# Shaping a nanobody against S-adenosylmethionine decarboxylase

The target is the S-adenosylmethionine decarboxylase proenzyme from an unclassified Paenibacillus: MQYSTFGRHTVVDVWGVDSSFLDNVDFLQLIMVNAAEKSSATVLSVIHKKFIPSGCSILVLLSESHLSIHTYPEEDFAAIDCYTCGKRVDPKIAIDYLVDILKPQKMYTKTLVRGSNEIVVLD

The starting binder is a 120-residue nanobody: QVQLQESGGGLVQPGGSLRLSCAASGSIFSRSTLGWYRQDPGKGRELVALISTDRKTFYAGSVKGRFTISRDNAKNTVYLEMSSLKPEDTAVYYCNALHISESGIANQFWGQGTQVTVSS

The site combines a helical surface on the target, including Phe27, Leu30 and Val33, with a strand running from Leu44 to Val46. Polar target residues such as Asp26, Asn34 and Glu37 border the nonpolar patch. Numbering is sequential along each chain rather than by an antibody scheme. All structures and binding effects here are computed, not measured.

## Round 1: G104R

Gly104, in the binder's CDR3 loop, makes a backbone-to-backbone hydrogen bond with target Val46. Where does G104R stand against the starting design?

Prediction: Behind it. Arginine keeps the hydrogen bond and adds contact with target Ile47, so the contacts do not explain the loss. The loop may need glycine's flexibility.

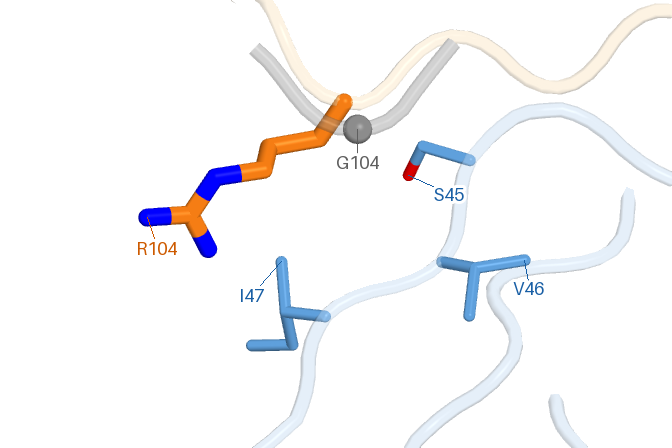
G104R beside target Ser45, Val46 and Ile47, with the old residue in gray, the new in orange and the target in blue. In every panel, a dashed line is a polar contact in that particular model; the description keeps to bonds found in a majority of the models.

## Round 2: F58Y+N96K+L98Y+G104N

Binder Phe58, in CDR2, rests on target Phe21 and Phe27. In CDR3, Asn96 grazes target Leu30, Leu98 covers Leu30 and Val33, and Gly104 bonds to the strand. Would these four mutations make the complex more or less stable?

Prediction: Much less stable. No reliable binding geometry emerges. Polar groups near the nonpolar patch may be costly, but no single mutation can be blamed.

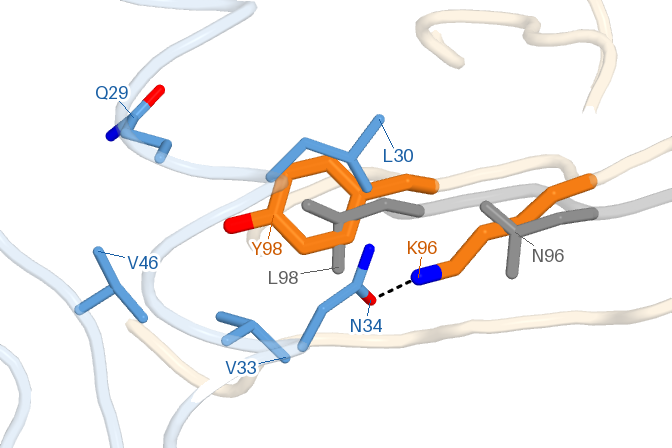
L98Y and N96K with target Gln29, Leu30, Val33 and Asn34.

## Round 3: L50Y+F58P+L98Y+G104A

Binder Leu50, in CDR2, lies against target Phe27. Phe58, Leu98 and Gly104 hold the contacts just described. What does changing all four do to complex formation?

Prediction: It is strongly disfavoured. The binder again has no convincing placement. Three hydrophobic contacts and the strand-bonding glycine change together, leaving the cause unresolved.

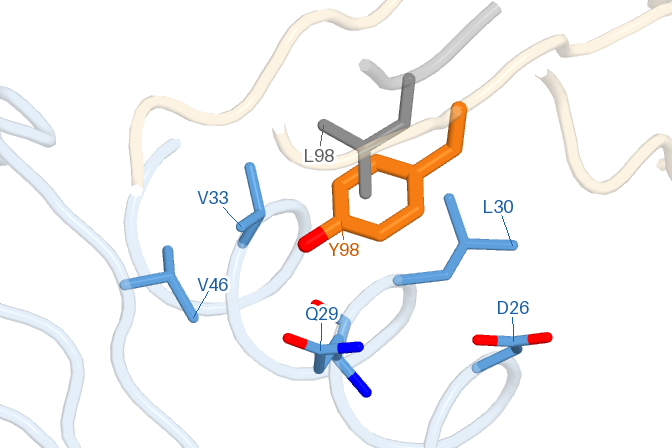
L98Y with target Gln29, Leu30 and Val33.

## Round 4: A106P

Binder Ala106, in CDR3, only brushes target Val43, Leu44 and Val46. How does A106P compare with the running best, still the starting design?

Prediction: Ahead, and it becomes the running best. Proline settles against target Val43 and Val46. Its compact nonpolar ring probably suits the two valines, and its restricted backbone may steady the loop.

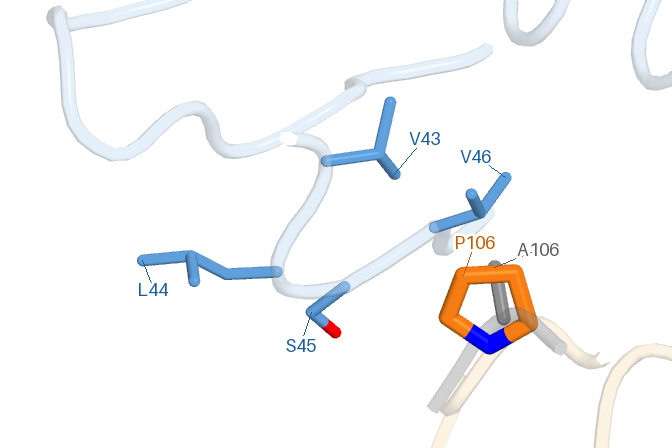
A106P beside target Val43 through Val46.

## Round 5: P106Y

Binder Pro106 now sits against target Val43 and Val46. Would tyrosine here raise or lower the stability of the complex?

Prediction: Lower it sharply, so proline stays. Tyrosine touches target Val33 and Val43 but loses Val46. The position seems to favour a compact ring over a long aromatic side chain.

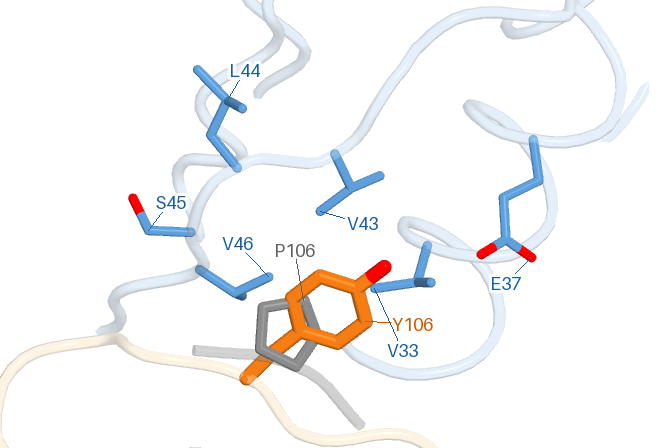
P106Y with target Val33, Glu37, Val43 and Val46.

## Round 6: I100D

Binder Ile100, in CDR3, contacts target Gln29 and Val46, spanning helix and strand. How does I100D affect complex formation?

Prediction: It is heavily disfavoured, and no dependable arrangement is found. Aspartate likely removes useful packing while putting a charge beside a valine, which cannot compensate for the water it must shed.

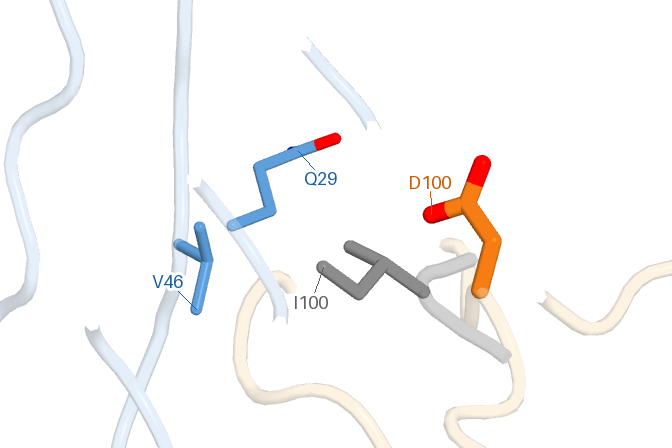
I100D, overlaid on the earlier design's pose, with target Gln29 and Val46.

## Round 7: T33N

Binder Thr33, in CDR1, leans on target Asp26. Where does T33N place relative to the running best?

Prediction: Behind. Asparagine still touches target Asp26, so the contacts offer little explanation. Threonine's branched, partly nonpolar shape may fit better.

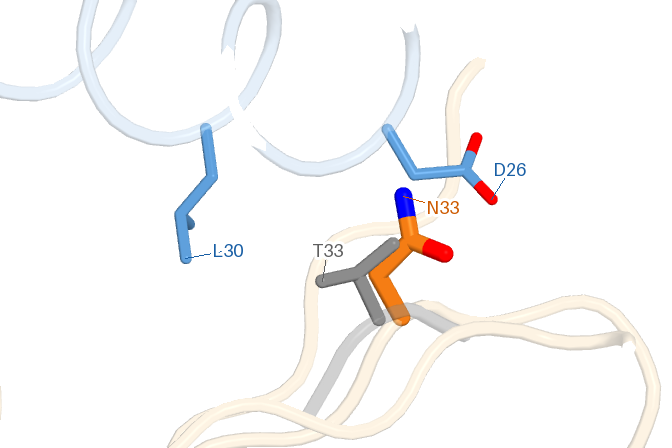
T33N with target Asp26 and Leu30.

## Round 8: F58L

Binder Phe58 meets the rings of target Phe21 and Phe27. Is the complex more or less stable with leucine?

Prediction: About equally stable, and Phe58 is retained. Leucine reaches both rings, suggesting that nonpolar contact matters more here than aromaticity. Elsewhere, binder Thr33 gains target Leu30, Ser52 gains Phe27, and Asn96 hydrogen-bonds to Asn34. Binder Asp54 no longer sits near the like charge of target Asp26, yet these changes bring no net gain.

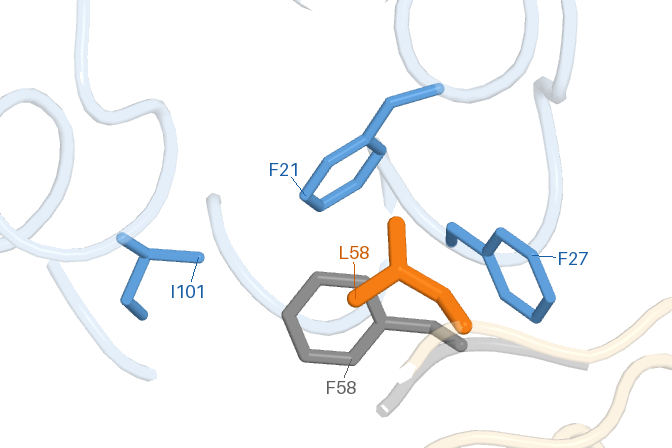
F58L with target Phe21, Phe27 and Ile101.

## Round 9: S52Y+F58H+L98F+I105V

Binder Ser52, in CDR2, touches target Asp26, while Ile105 in CDR3 skims Leu44. Phe58 and Leu98 cover the helical patch. What happens to complex formation when all four change?

Prediction: It is strongly disfavoured. The binder shifts: Tyr52 hydrogen-bonds to target Asn34, His58 moves to Val33 and Val43, and Phe98 meets Phe27, Leu30 and Ile31. Val105 has no lasting contact. With the interface so rearranged, the result says little about any one mutation.

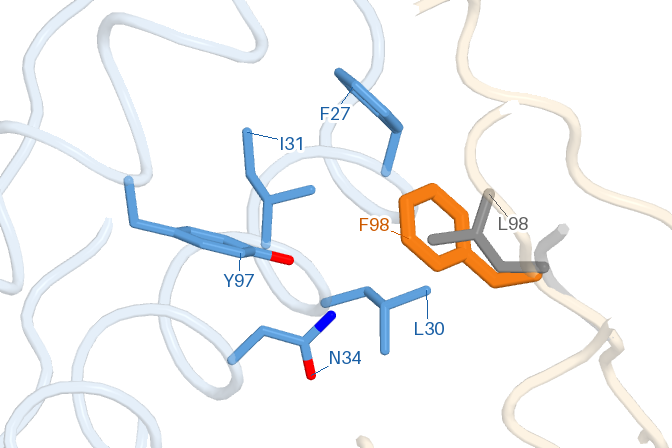
L98F, with the old binder overlaid on the new pose, beside target Phe27, Leu30 and Ile31.

## Round 10: L50A+K56Q+F58D+G104E

In CDR2, binder Leu50 covers target Phe27 and Leu30, Lys56 grazes Asp23 and Asn24, and Phe58 meets Phe21 and Phe27. Gly104 bonds to target Val46. How does this variant rank against the running best?

Prediction: Behind. Ala50 and Gln56 make only faint contact. Asp58 stays against both target rings and hydrogen-bonds to Asn24, while Glu104 keeps the Val46 bond, adds one to Ser45 and touches Ile47. The added bonds may not repay the lost hydrophobic bulk, though the effects cannot be separated.

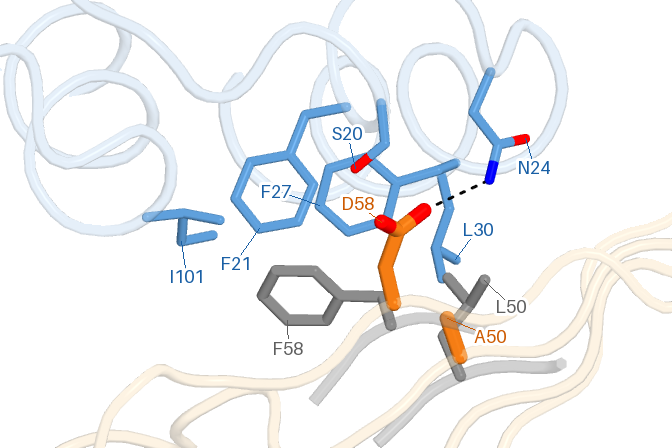
F58D and L50A with target Phe21, Asn24, Phe27 and Leu30.

## Round 11: S52Y

Binder Ser52 is a small residue next to target Asp26. Would tyrosine alone make the complex more or less stable?

Prediction: Far less stable. The modelled binder finds no clear position, possibly because the large ring is hard to accommodate so close to the helix.

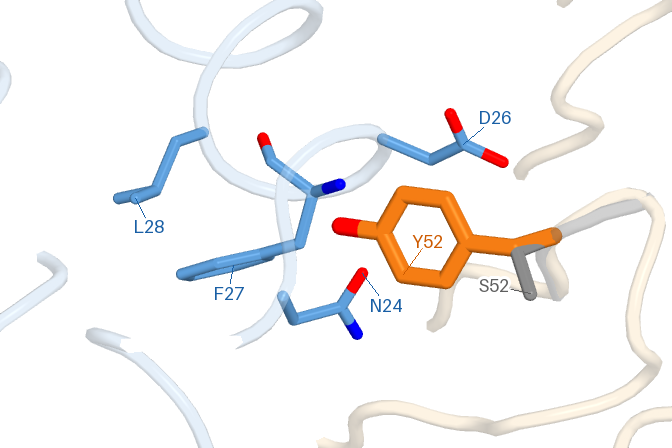
S52Y, overlaid on the earlier design's pose, with target Asn24, Asp26 and Phe27.

## Round 12: T33V+F58Y+E102S+P106A

Binder Thr33 touches target Asp26, Phe58 meets Phe21 and Phe27, and Pro106 rests on Val43 and Val46. Glu102, in CDR3, has no regular partner. Do these mutations favour complex formation?

Prediction: They disfavour it. Val33 and Tyr58 in the binder keep their predecessors' contacts and Ser102 stays unengaged, but Ala106 only brushes the target's valines. Undoing round 4 is a plausible cause, although the other mutations may contribute.

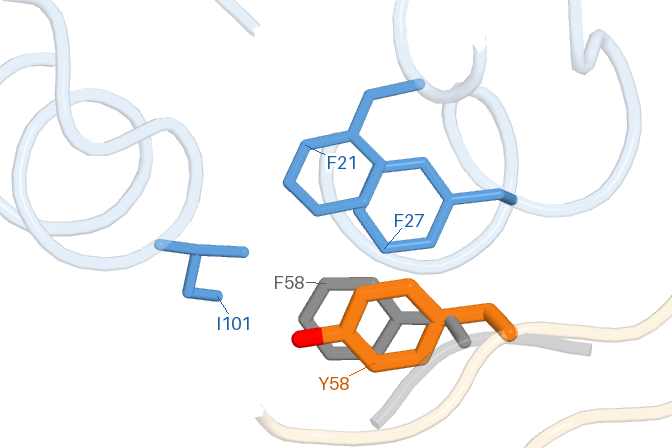
F58Y with target Phe21, Phe27 and Ile101.

## Round 13: S52R

Binder Ser52 adjoins the negatively charged target Asp26. Where does S52R stand against the running best?

Prediction: Far behind, with no trustworthy placement. An opposite charge nearby does not guarantee a salt bridge, and arginine, like tyrosine, may be too large here.

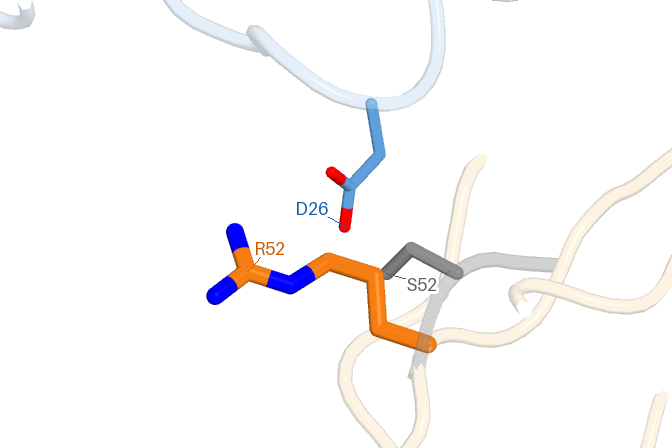
S52R with target Asp26.

## Round 14: L98R

Binder Leu98 lies over target Leu30 and Val33. Would arginine stabilize or destabilize the complex?

Prediction: Destabilize it greatly. Arg98 keeps both contacts, hydrogen-bonds to target Asn34 and forms a salt bridge with Glu37. However, the binder shifts: although its Thr33 gains target Leu30, Ser52 leaves Asp26 and Phe58 leaves Phe21. The new polar bonds appear to come at the expense of the overall fit.

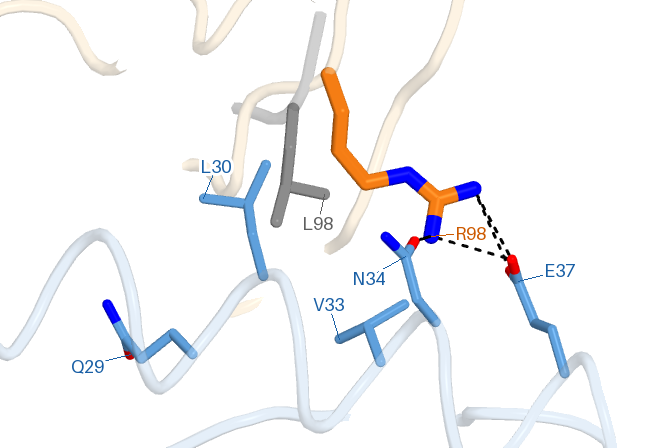
L98R with target Leu30, Val33, Asn34 and Glu37.

## Round 15: L98F

Binder Leu98 again starts on target Leu30 and Val33. What does phenylalanine alone do to complex formation?

Prediction: It is favoured, and L98F joins A106P in the running best. The ring keeps both contacts and extends to target Gln29, while binder Pro106 gains Val33. Broader nonpolar coverage probably outweighs the loss of binder Gln108's hydrogen bond to target Glu37. The same mutation was part of round 9, showing how a combination can mask a gain.

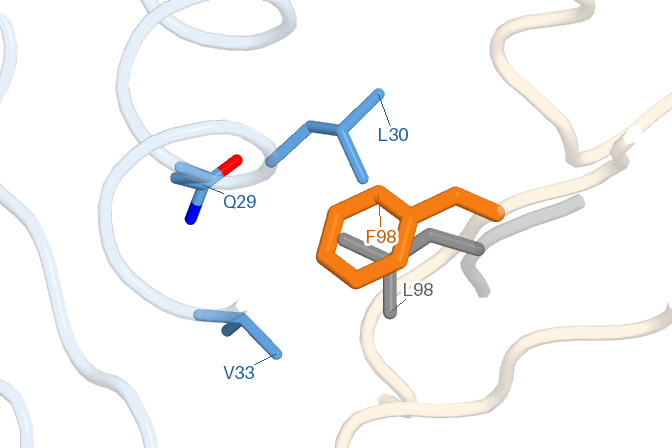
L98F with target Gln29, Leu30 and Val33.

## Round 16: S52Y

Binder Ser52 still touches target Asp26, now in a design carrying Phe98. How does S52Y compare with this running best?

Prediction: Behind. Tyrosine contacts target Asp26 and Phe27, binder Gln108 regains its bond to Glu37, and Asp54 escapes the charge of Asp26. But binder Phe58 loses target Ile101, hinting that the bulky ring disturbs neighbouring packing.

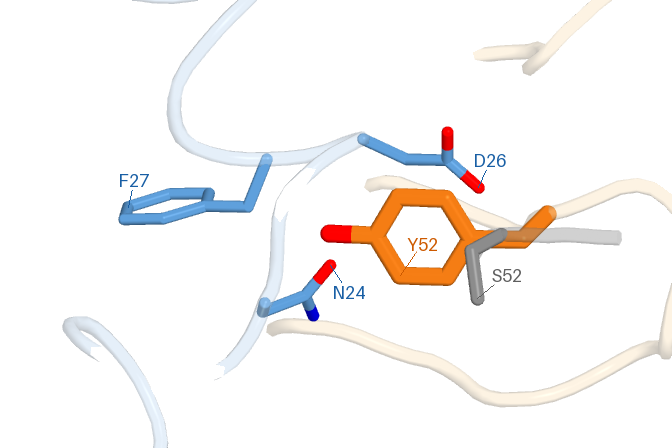
S52Y with target Asn24, Asp26 and Phe27.

## Round 17: F98Y

Binder Phe98 covers target Gln29, Leu30 and Val33. Is the complex more or less stable with a hydroxyl on that ring?

Prediction: Much less stable. Tyrosine touches the same residues, and binder Lys56 comes near the like charge of target Lys50. The contacts hardly account for so large a drop, but the hydroxyl may be buried without a partner.

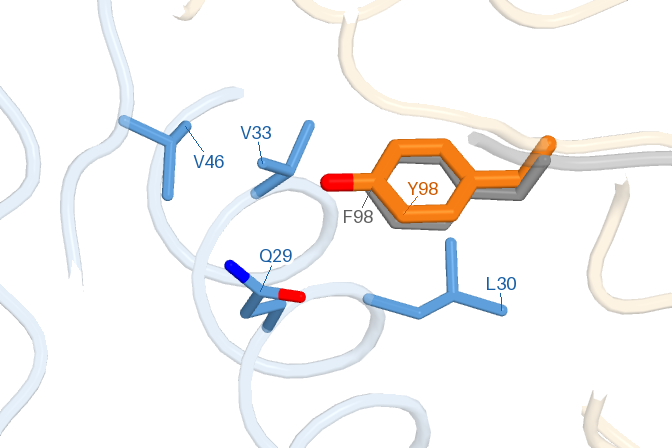
F98Y with target Gln29, Leu30, Val33 and Val46.

## Round 18: T33V+S52N+T53K+K56N

In the running best, binder Thr33 grazes target Asp26 and Leu30. In CDR2, Ser52 touches target Asp26, Thr53 skims it, and Lys56 rests on Asn24. How do these mutations affect complex formation?

Prediction: It is favoured, and all four are kept. Binder Val33 contacts target Asp26 and Phe27, and Asn52 and Asn56 also meet Phe27. Lys53 only brushes Asp26, while binder Asp54 is no longer near that like charge. Closer enclosure of Phe27 and reduced repulsion could both help, but no single mutation can take the credit.

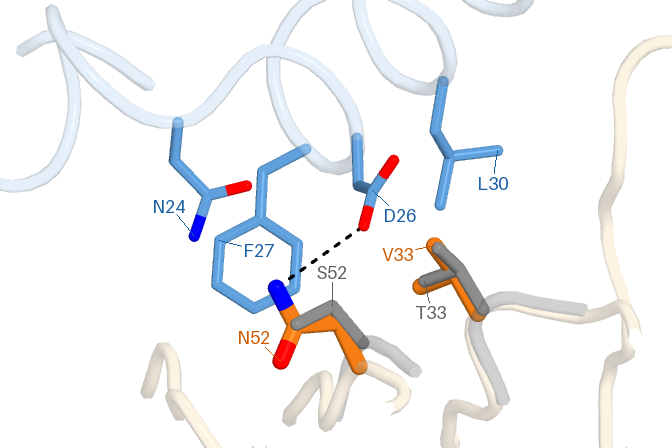
T33V and S52N with target Asn24, Asp26, Phe27 and Leu30.

## The resulting design

The best design overall carries T33V+S52N+T53K+K56N+L98F+A106P. It is predicted to bind far better than the start, with a confidently modelled interface.

Its sequence is: QVQLQESGGGLVQPGGSLRLSCAASGSIFSRSVLGWYRQDPGKGRELVALINKDRNTFYAGSVKGRFTISRDNAKNTVYLEMSSLKPEDTAVYYCNAFHISESGIPNQFWGQGTQVTVSS

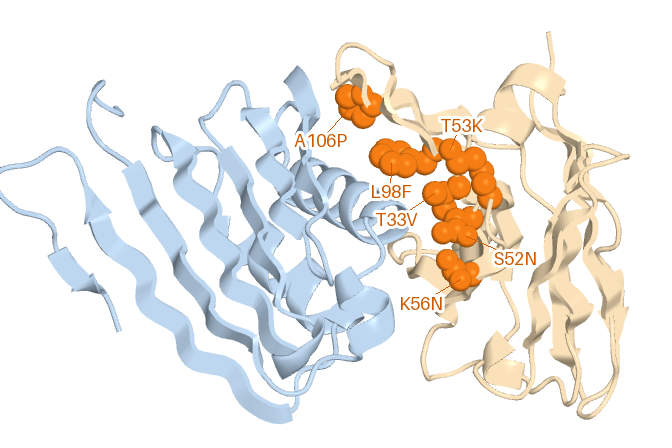
The final complex, with the target in pale blue, the binder in pale orange and the mutated side chains as orange spheres.

## What this target wants

The predictions favour nonpolar coverage of the target's helical patch. Binder position 98 does best with phenylalanine over target Gln29, Leu30 and Val33, and poorly with tyrosine or arginine. Binder position 58 accepts phenylalanine or leucine against target Phe21 and Phe27. Binder Val33, Leu50, Asn52 and Asn56 complete the surroundings of Phe27, though their individual contributions are untested.

At the strand, the predictions favour binder Ile100 against target Val46, Gly104 for the backbone hydrogen bond, and compact Pro106 against the target's valines. Binder Tyr37, in the framework, and Gln108, in CDR3, keep their hydrogen bonds to target Asn34.

They argue against bulky side chains at binder position 52, asparagine at 33, aspartate at 100, arginine at 104 and tyrosine at 106. Extra hydrogen bonds or a salt bridge are not expected to help when they cost the binder its hydrophobic fit.